How do you cover a small hydrophobic patch when it is ringed by charges of both signs? That is the problem at this site on a helix-turn-helix transcriptional regulator from Enterococcus, where valine and leucine side chains lie among aspartates and lysines. All structures and outcomes here come from a structure prediction model, so real binding may differ.

Target sequence: MNSLKKARIEKGLSQKEAAKGIGISYSLLVKLENGLRGASDKNKVKIALFYDSTVQDIFFENSITNGEGVAR

Starting minibinder, 84 residues: MNEEFRSPEASALMEAVRKNPELKKIGEELAKKMEKIPLTKEDKEELKKLIQKLAEIDEKNIEKKLEMLEEIREALLRMKKRQQ

Backbone model:
């Protein structure tokens, strides 16, 4: 369960309720939660503010594929 | 290198300005103020609206983004003065 979906479940919202509150389409939210699409900067702002969370906390795990092994 | 802010409002402000170095510098100044000033629930709602408007402005429209950043600065000044 990624951080975006976890935030919604913690608030006890359906995907339709969350999409309405965020101000994005239901279809887009489903795609974002399932990792099928990346969020634009505008949508990252809207989503993070809706959940009272930082952008980093909500989107931290999105598409982290480490090709760069810098251990620091 | 990475400017980390713990406040949702400050974090969102930085995301809205991250692509332009001049705007990023102003945003950082304001984000620091957001974390320093005690904000009521109503203050947070006002800031969220302004930041969402800022994020909606085309990234190439620097004039409008600067105008929105000034509105945010003015709001923070009002919120700070209320604490004094």
């Amino acid at each position: 369960m990624n951080s975006l979906k976890k935030a919604r479940i913690e608030k006890g919202l359906s995907q339709k309720e969350a999409a309405k509150g965020i101000g994005i389409s239901y279809s887009l939210l489903v795609k974002l939660e399932n990792g099928l699409r990346g969020a634009s900067d505008k949508n990252k702002v809207k989503i993070a503010l809706f959940y009272d969370s930082t952008v980093q906390d909500i989107f931290f795990e999105n598409s982290i594929t480490n090709g760069e092994g810098v251990a620091r | 290198m990475n400017e980390e802010f713990r406040s949702p409002e400050a974090s969102a402000l930085m995301e809205a300005v991250r692509k332009n170095p001049e705007l990023k510098k102003i945003g950082e100044e304001l984000a620091k103020k957001m974390e320093k000033i005690p904000l009521t629930k109503e203050d947070k709602e006002e800031l969220k609206k302004l930041i969402q408007k800022l994020a909606e402005i085309d990234e190439k429209n620097i004039e409008k983004k600067l105008e929105m950043l000034e509105e945010i600065r003015e709001a923070l000044l009002r919120m700070k003065k209320r604490q004094q």

The binder uses its first and third helices. On helix 1, Pro8 and Ser11 meet the target's Asp52 to Val55 stretch, Ala12 sits against target Val45 and Leu49, and Glu15 lies near target Asp41. From helix 3, Lys48, Ile51 and Gln52 gather around target Leu49. Each variant is compared with the best design so far, the baseline.

E9D with E56D ranks far lower than the starting design. Binder Glu9 lies close to the like charge of target Asp52, while binder Glu56 rests against target Lys42. Aspartate keeps each charge but shortens its reach and suits a helix less well. Either change could be responsible, and the variant has no reliable bound pose to inspect.

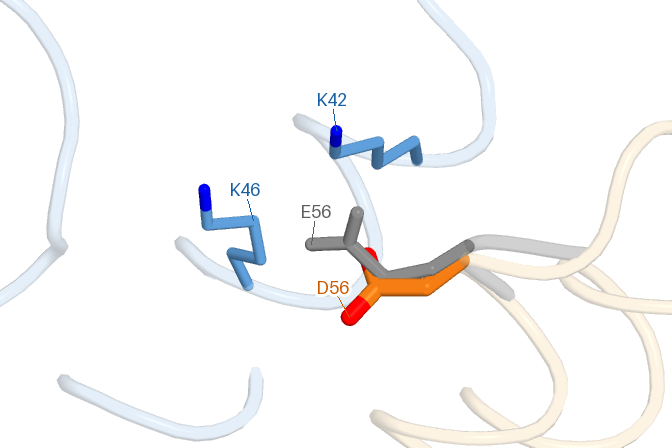
E56D is shown near target Lys42 and Lys46, with the old side chain gray, the new one orange and target residues blue. The close-ups each come from a single predicted structure, whose polar contacts are dashed; the description keeps to bonds found in a majority of the models.

A16L outperforms the starting design in silico. Ala16, on binder helix 1, only grazes target Val45, whereas leucine lies against both Val45 and Asp41. The larger side chain probably covers more of the patch's edge. Elsewhere, binder Glu56 gains a salt bridge to target Lys42, and binder Ala55 shifts from target Val45 to Lys42. This becomes the baseline.

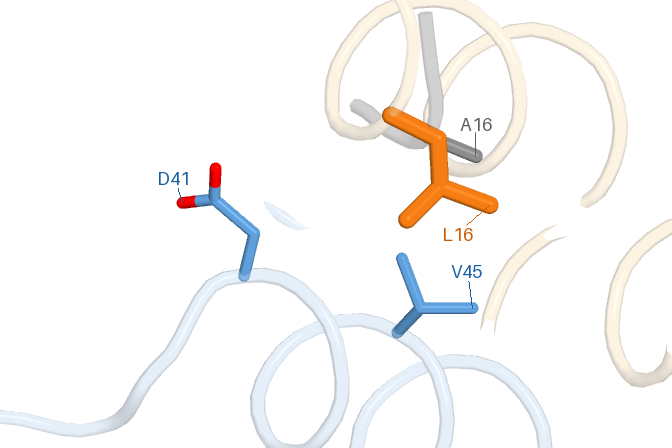
A16L is shown beside target Asp41 and Val45.

With F5Y, A12V and L16K together, predicted binding is sharply reduced. In the baseline, the binder's loop residue Phe5 brushes target Thr54 and Gln56, while its Ala12 and Leu16 both contact target Val45. Valine may crowd the patch and lysine brings charge to its edge, but the model cannot place this variant with confidence, and no single change can be blamed.

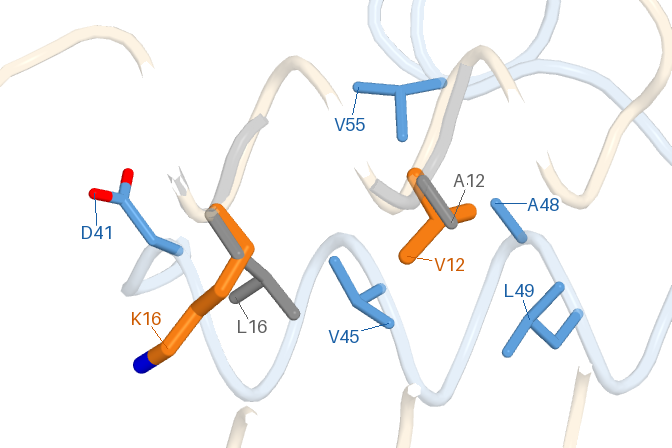
A12V and L16K are overlaid on the baseline pose, with target Asp41, Val45, Ala48, Leu49 and Val55.

E3K, E15Y and L16A leave predicted binding essentially unchanged. Binder Glu15 has a salt bridge to target Lys44 but sits near the negative Asp41. Tyrosine hydrogen bonds to both and also contacts target Val55 and Phe60. Meanwhile, binder Ala16 loses the leucine's contacts, Lys3 makes no lasting contact, and Ser11 loses its hydrogen bond to the target backbone. Gains and losses may cancel, and the A16L baseline stays.

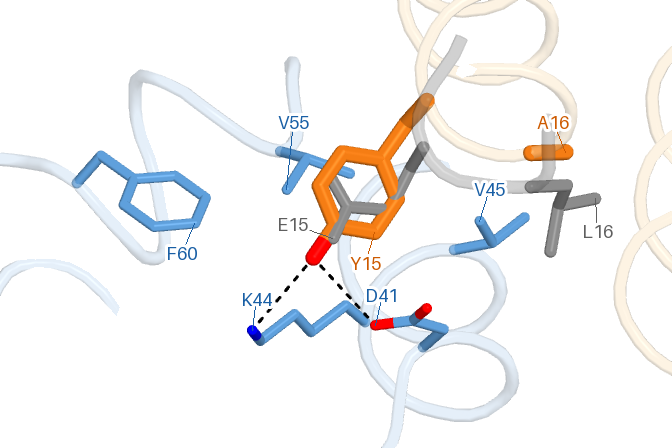
E15Y and L16A appear with target Asp41, Lys44, Val45, Val55 and Phe60.

A12Y on its own scores far below the baseline. The methyl group of binder Ala12 fits against target Val45 and Leu49, and with tyrosine there, no dependable complex emerges. The likely reason is that helix 1 lies too close to the target here to admit a ring.

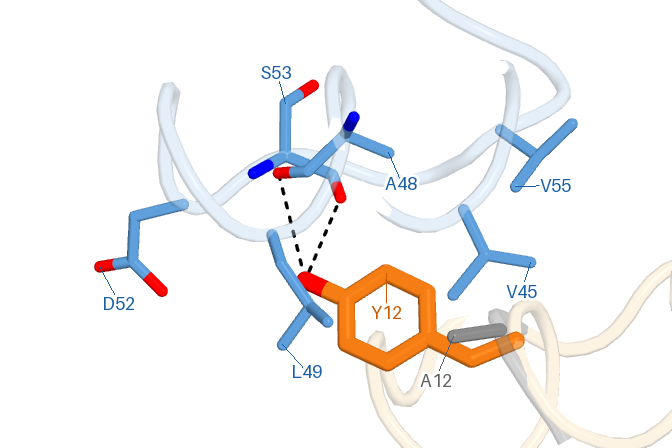
A12Y is drawn among target Val45, Ala48, Leu49, Asp52, Ser53 and Val55.

Combining F5Y, E15R and L16A is predicted to impair binding severely. Arginine at binder position 15 could in principle pair with target Asp41, but it would also replace the salt bridge to target Lys44 with a like-charge pairing. The variant also removes the leucine covering target Val45 and alters a loop residue with only marginal contact. Its pose is too uncertain to separate these effects.

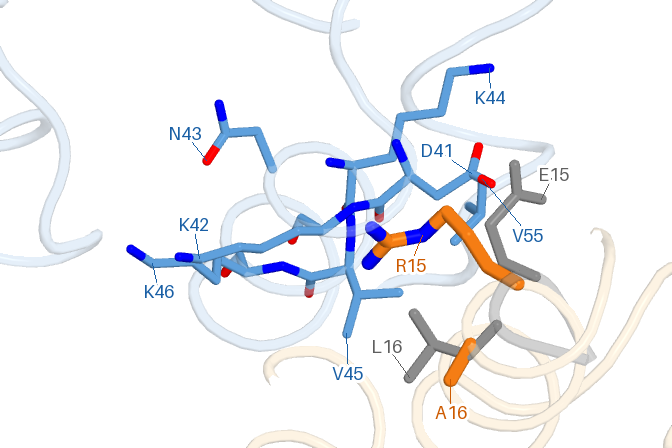
E15R and L16A are overlaid on the baseline pose, with target Asp41 through Lys46 and Val55.

P8Y underperforms the baseline in silico by a wide margin. Binder Pro8 rests on target Asp52 and Ser53. Tyrosine keeps those contacts, adds target Thr54 and hydrogen bonds to the Asp52 backbone, so the contacts do not explain the loss. One possibility is that proline's rigidity helps shape the start of helix 1.

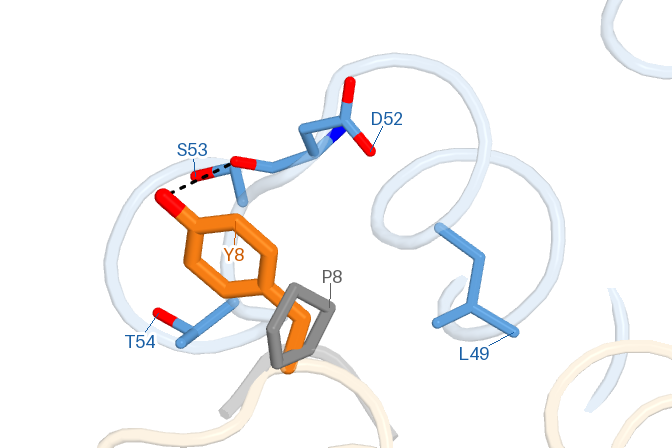
P8Y is shown against target Leu49, Asp52, Ser53 and Thr54.

The variant carrying S11L, L16A and M34F ranks much lower. Binder Ser11 touches target Thr54 and hydrogen bonds to Gln56 and the Val55 backbone, bonds that a leucine side chain cannot make. Binder Leu16 is also gone, while Met34, on helix 2, has no consistent target contact to lose. The missing hydroxyl is a plausible cause, though there is no trustworthy pose to confirm it.

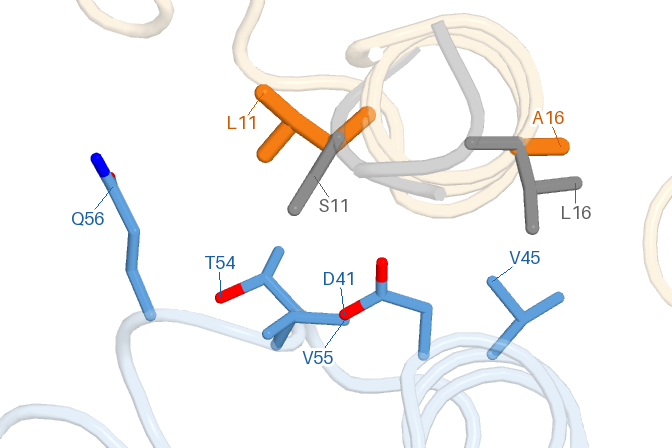
S11L and L16A appear with target Asp41, Val45, Thr54, Val55 and Gln56.

Predicted binding drops steeply with A12E. The change puts a longer, charged side chain where the binder's alanine meets target Val45 and Leu49, and the model no longer settles on a bound arrangement. Both crowding and the cost of stripping water from a carboxylate could contribute.

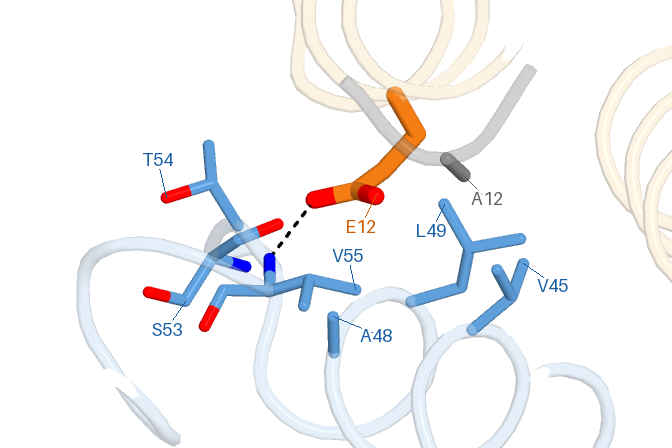
A12E is drawn among target Val45, Ala48, Leu49, Ser53, Thr54 and Val55.

S11V paired with K48M scores far below the baseline. Valine lacks the hydroxyl that binder Ser11 offers to target Val55 and Gln56. Methionine might preserve the contact of binder Lys48 with target Leu49, but not its salt bridge to target Asp52. The binder's placement becomes uncertain, perhaps because both changes leave polar target groups without partners.

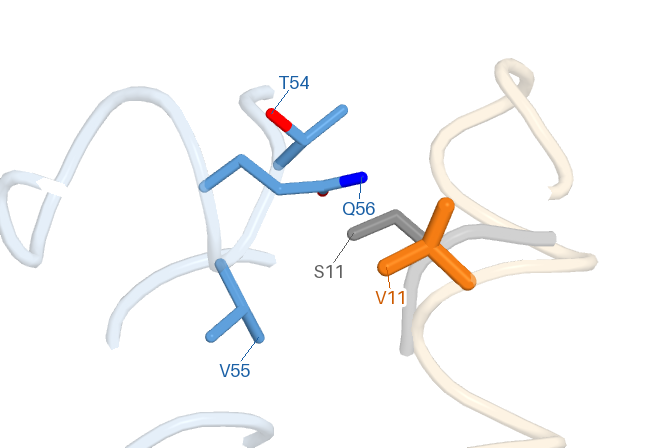
S11V is shown beside target Thr54, Val55 and Gln56.

A12V alone is predicted to impair binding greatly. Valine keeps the hydrophobic character of binder Ala12, which should suit target Val45 and Leu49, yet it yields no convincing complex. That points to size or shape, with valine's weaker preference for helices as a possible added cost.

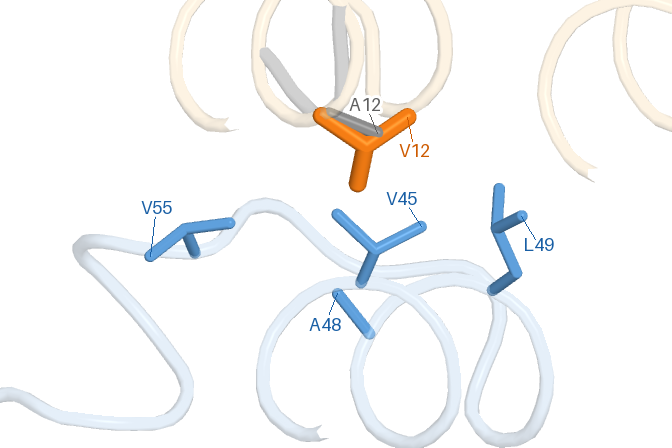
A12V appears with target Val45, Ala48, Leu49 and Val55.

E4A with A12L strongly underperforms in silico. Glu4, in a binder loop, only skims target Gln56, whereas Ala12 sits directly on the hydrophobic patch. Earlier results make the leucine the likelier culprit, but this pair gives no reliable pose and does not isolate it.

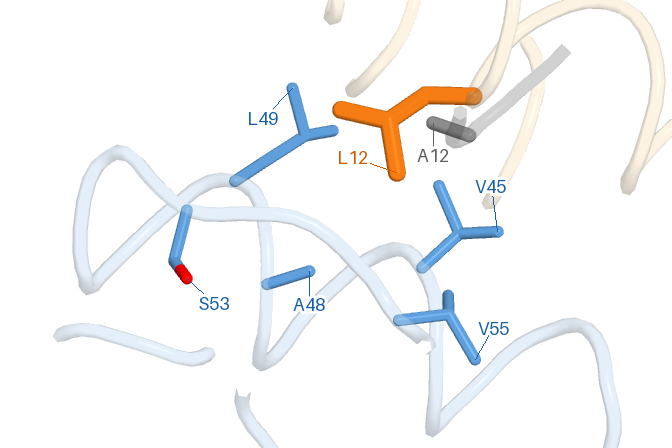
A12L is shown with target Val45, Ala48, Leu49, Ser53 and Val55.

When P8D and A55L are made together, the design ranks far lower. Aspartate replaces the binder proline resting on target Asp52 and Ser53, which could set two negative charges side by side. Leucine adds bulk on helix 3, where binder Ala55 meets target Lys42. Either could disturb the fit, and the new contacts cannot be assigned with confidence.

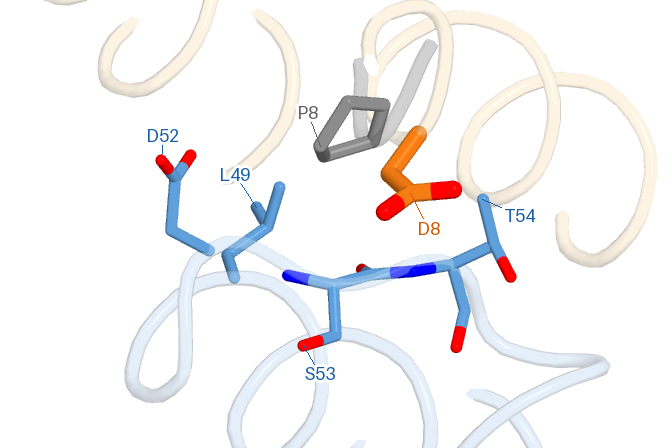
P8D is overlaid on the baseline pose, with target Leu49, Asp52, Ser53 and Thr54.

L16G greatly reduces predicted binding. Where the binder's leucine lies against target Asp41 and Val45, glycine hardly reaches Val45. On helix 3, binder Gln52 picks up target Lys46 and binder Ala55 regains target Val45, but the salt bridge from binder Glu56 to target Lys42 disappears. Lost packing probably combines with glycine's tendency to loosen a helix.

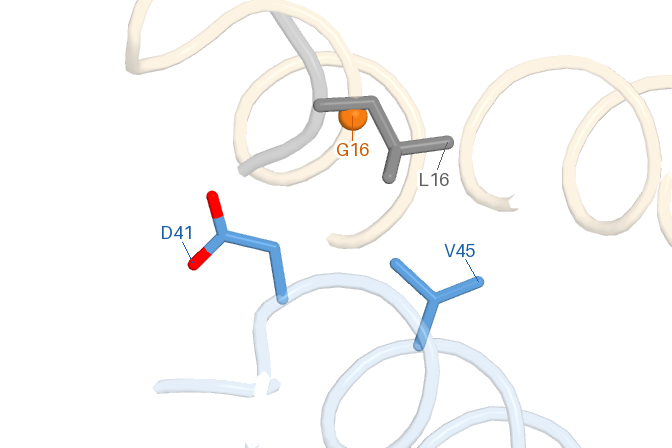
L16G is drawn beside target Asp41 and Val45.

A12L by itself scores far below the baseline. The alanine's fit against target Val45 and Leu49 gives way to an unresolved pose, so leucine is enough to cause the loss without E4A. Since leucine is both hydrophobic and comfortable in helices, lack of room is the simplest reading.

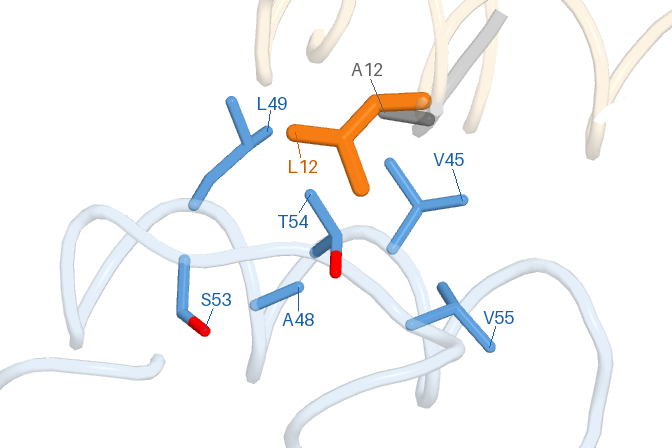
A12L appears among target Val45, Ala48, Leu49, Ser53, Thr54 and Val55.

R6Q with E15Q is predicted to improve binding. Binder position 6, in a loop, just brushes target Thr54 before and after. At position 15, glutamine gives up the salt bridge to target Lys44 but turns a like-charge encounter with Asp41 into a hydrogen bond, while still contacting Val45 and Val55. That relief is the likelier explanation, although E15Q is not tested alone. Both changes join A16L in the baseline.

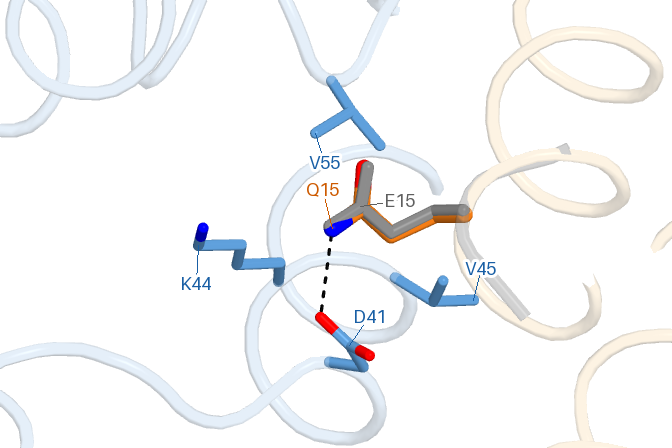
E15Q is shown with target Asp41, Lys44, Val45 and Val55.

A12R ranks far lower than this updated baseline. Arginine is flexible, but it is also long and charged, and the space that binder Ala12 occupies against target Val45 and Leu49 apparently cannot accommodate it. The model finds no well-defined complex.

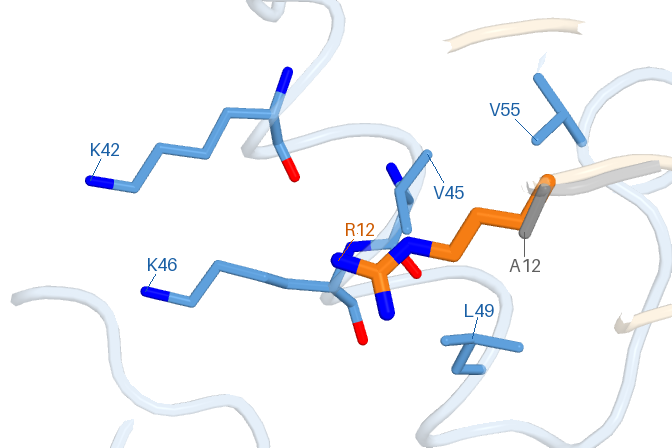
A12R is overlaid on the baseline pose, with target Lys42, Val45, Lys46, Leu49 and Val55.

E4Q, L16A and Q52I together outperform the baseline in silico. On helix 3, binder Gln52 contacts target Leu49, and isoleucine extends that contact to Lys46, plausibly along the lysine's hydrocarbon stem. Binder Gln4 has no persistent target contact, and Ala16 only grazes the target Val45 that leucine covered. Elsewhere, binder Ala55 and Lys48 regain target Val45 and Leu49 respectively, while binder Glu56 loses its salt bridge to target Lys42. Better packing by helix 3 may make the leucine dispensable, though the credit cannot be divided. All three changes are kept.

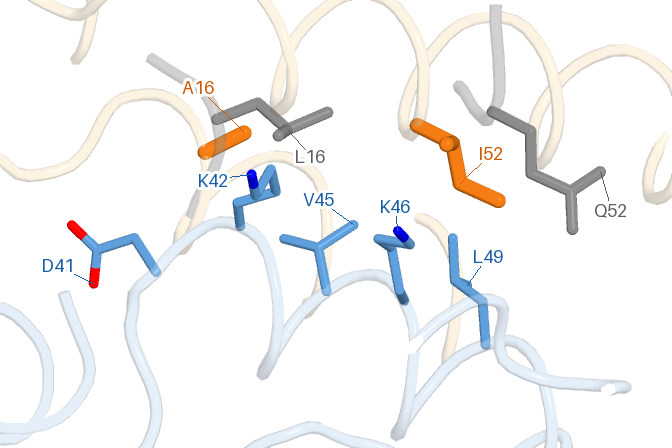
Q52I and L16A appear with target Asp41, Lys42, Val45, Lys46 and Leu49.

That variant is the best overall. It ranks far higher than the start and has a confidently predicted interface. Its net changes are E4Q, R6Q, E15Q and Q52I, with position 16 back at alanine.

Final sequence: MNEQFQSPEASALMQAVRKNPELKKIGEELAKKMEKIPLTKEDKEELKKLIIKLAEIDEKNIEKKLEMLEEIREALLRMKKRQQ

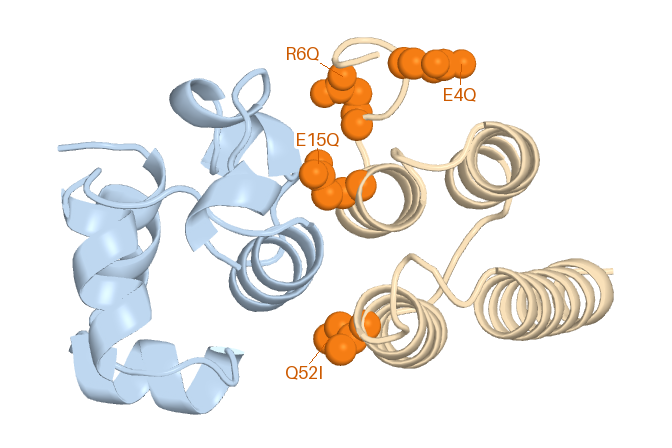
The whole final complex is shown with the target pale blue, the binder pale orange and side chains that differ from the start as orange spheres.

For this target, the predictions favor a close fit of helix 1 against the hydrophobic patch, with alanine at binder position 12 facing target Val45 and Leu49. Hydrophobic bulk seems better placed around that spot, as with binder Ile51 and Ile52 over target Leu49. At binder position 16, leucine helps as a single change and alanine serves in the final combination, but glycine fares badly.

Around the rim, the favored side chains are mostly polar. Binder position 15 appears to suit a neutral hydrogen bonding residue such as glutamine between target Asp41 and Lys44. The best design keeps binder Ser11 for hydrogen bonds to target Val55 and Gln56, along with salt bridges from binder Arg18 to target Asp41 and from binder Lys48 to target Asp52. It also retains binder Pro8 against the target's loop.

The predictions argue most clearly against anything larger than alanine at binder position 12, glycine at 16 and tyrosine at 8. Hydrophobic replacements for binder Ser11 or Lys48, arginine at 15 and shortened acids at 9 and 56 also look unfavorable, though that evidence comes only from combined changes.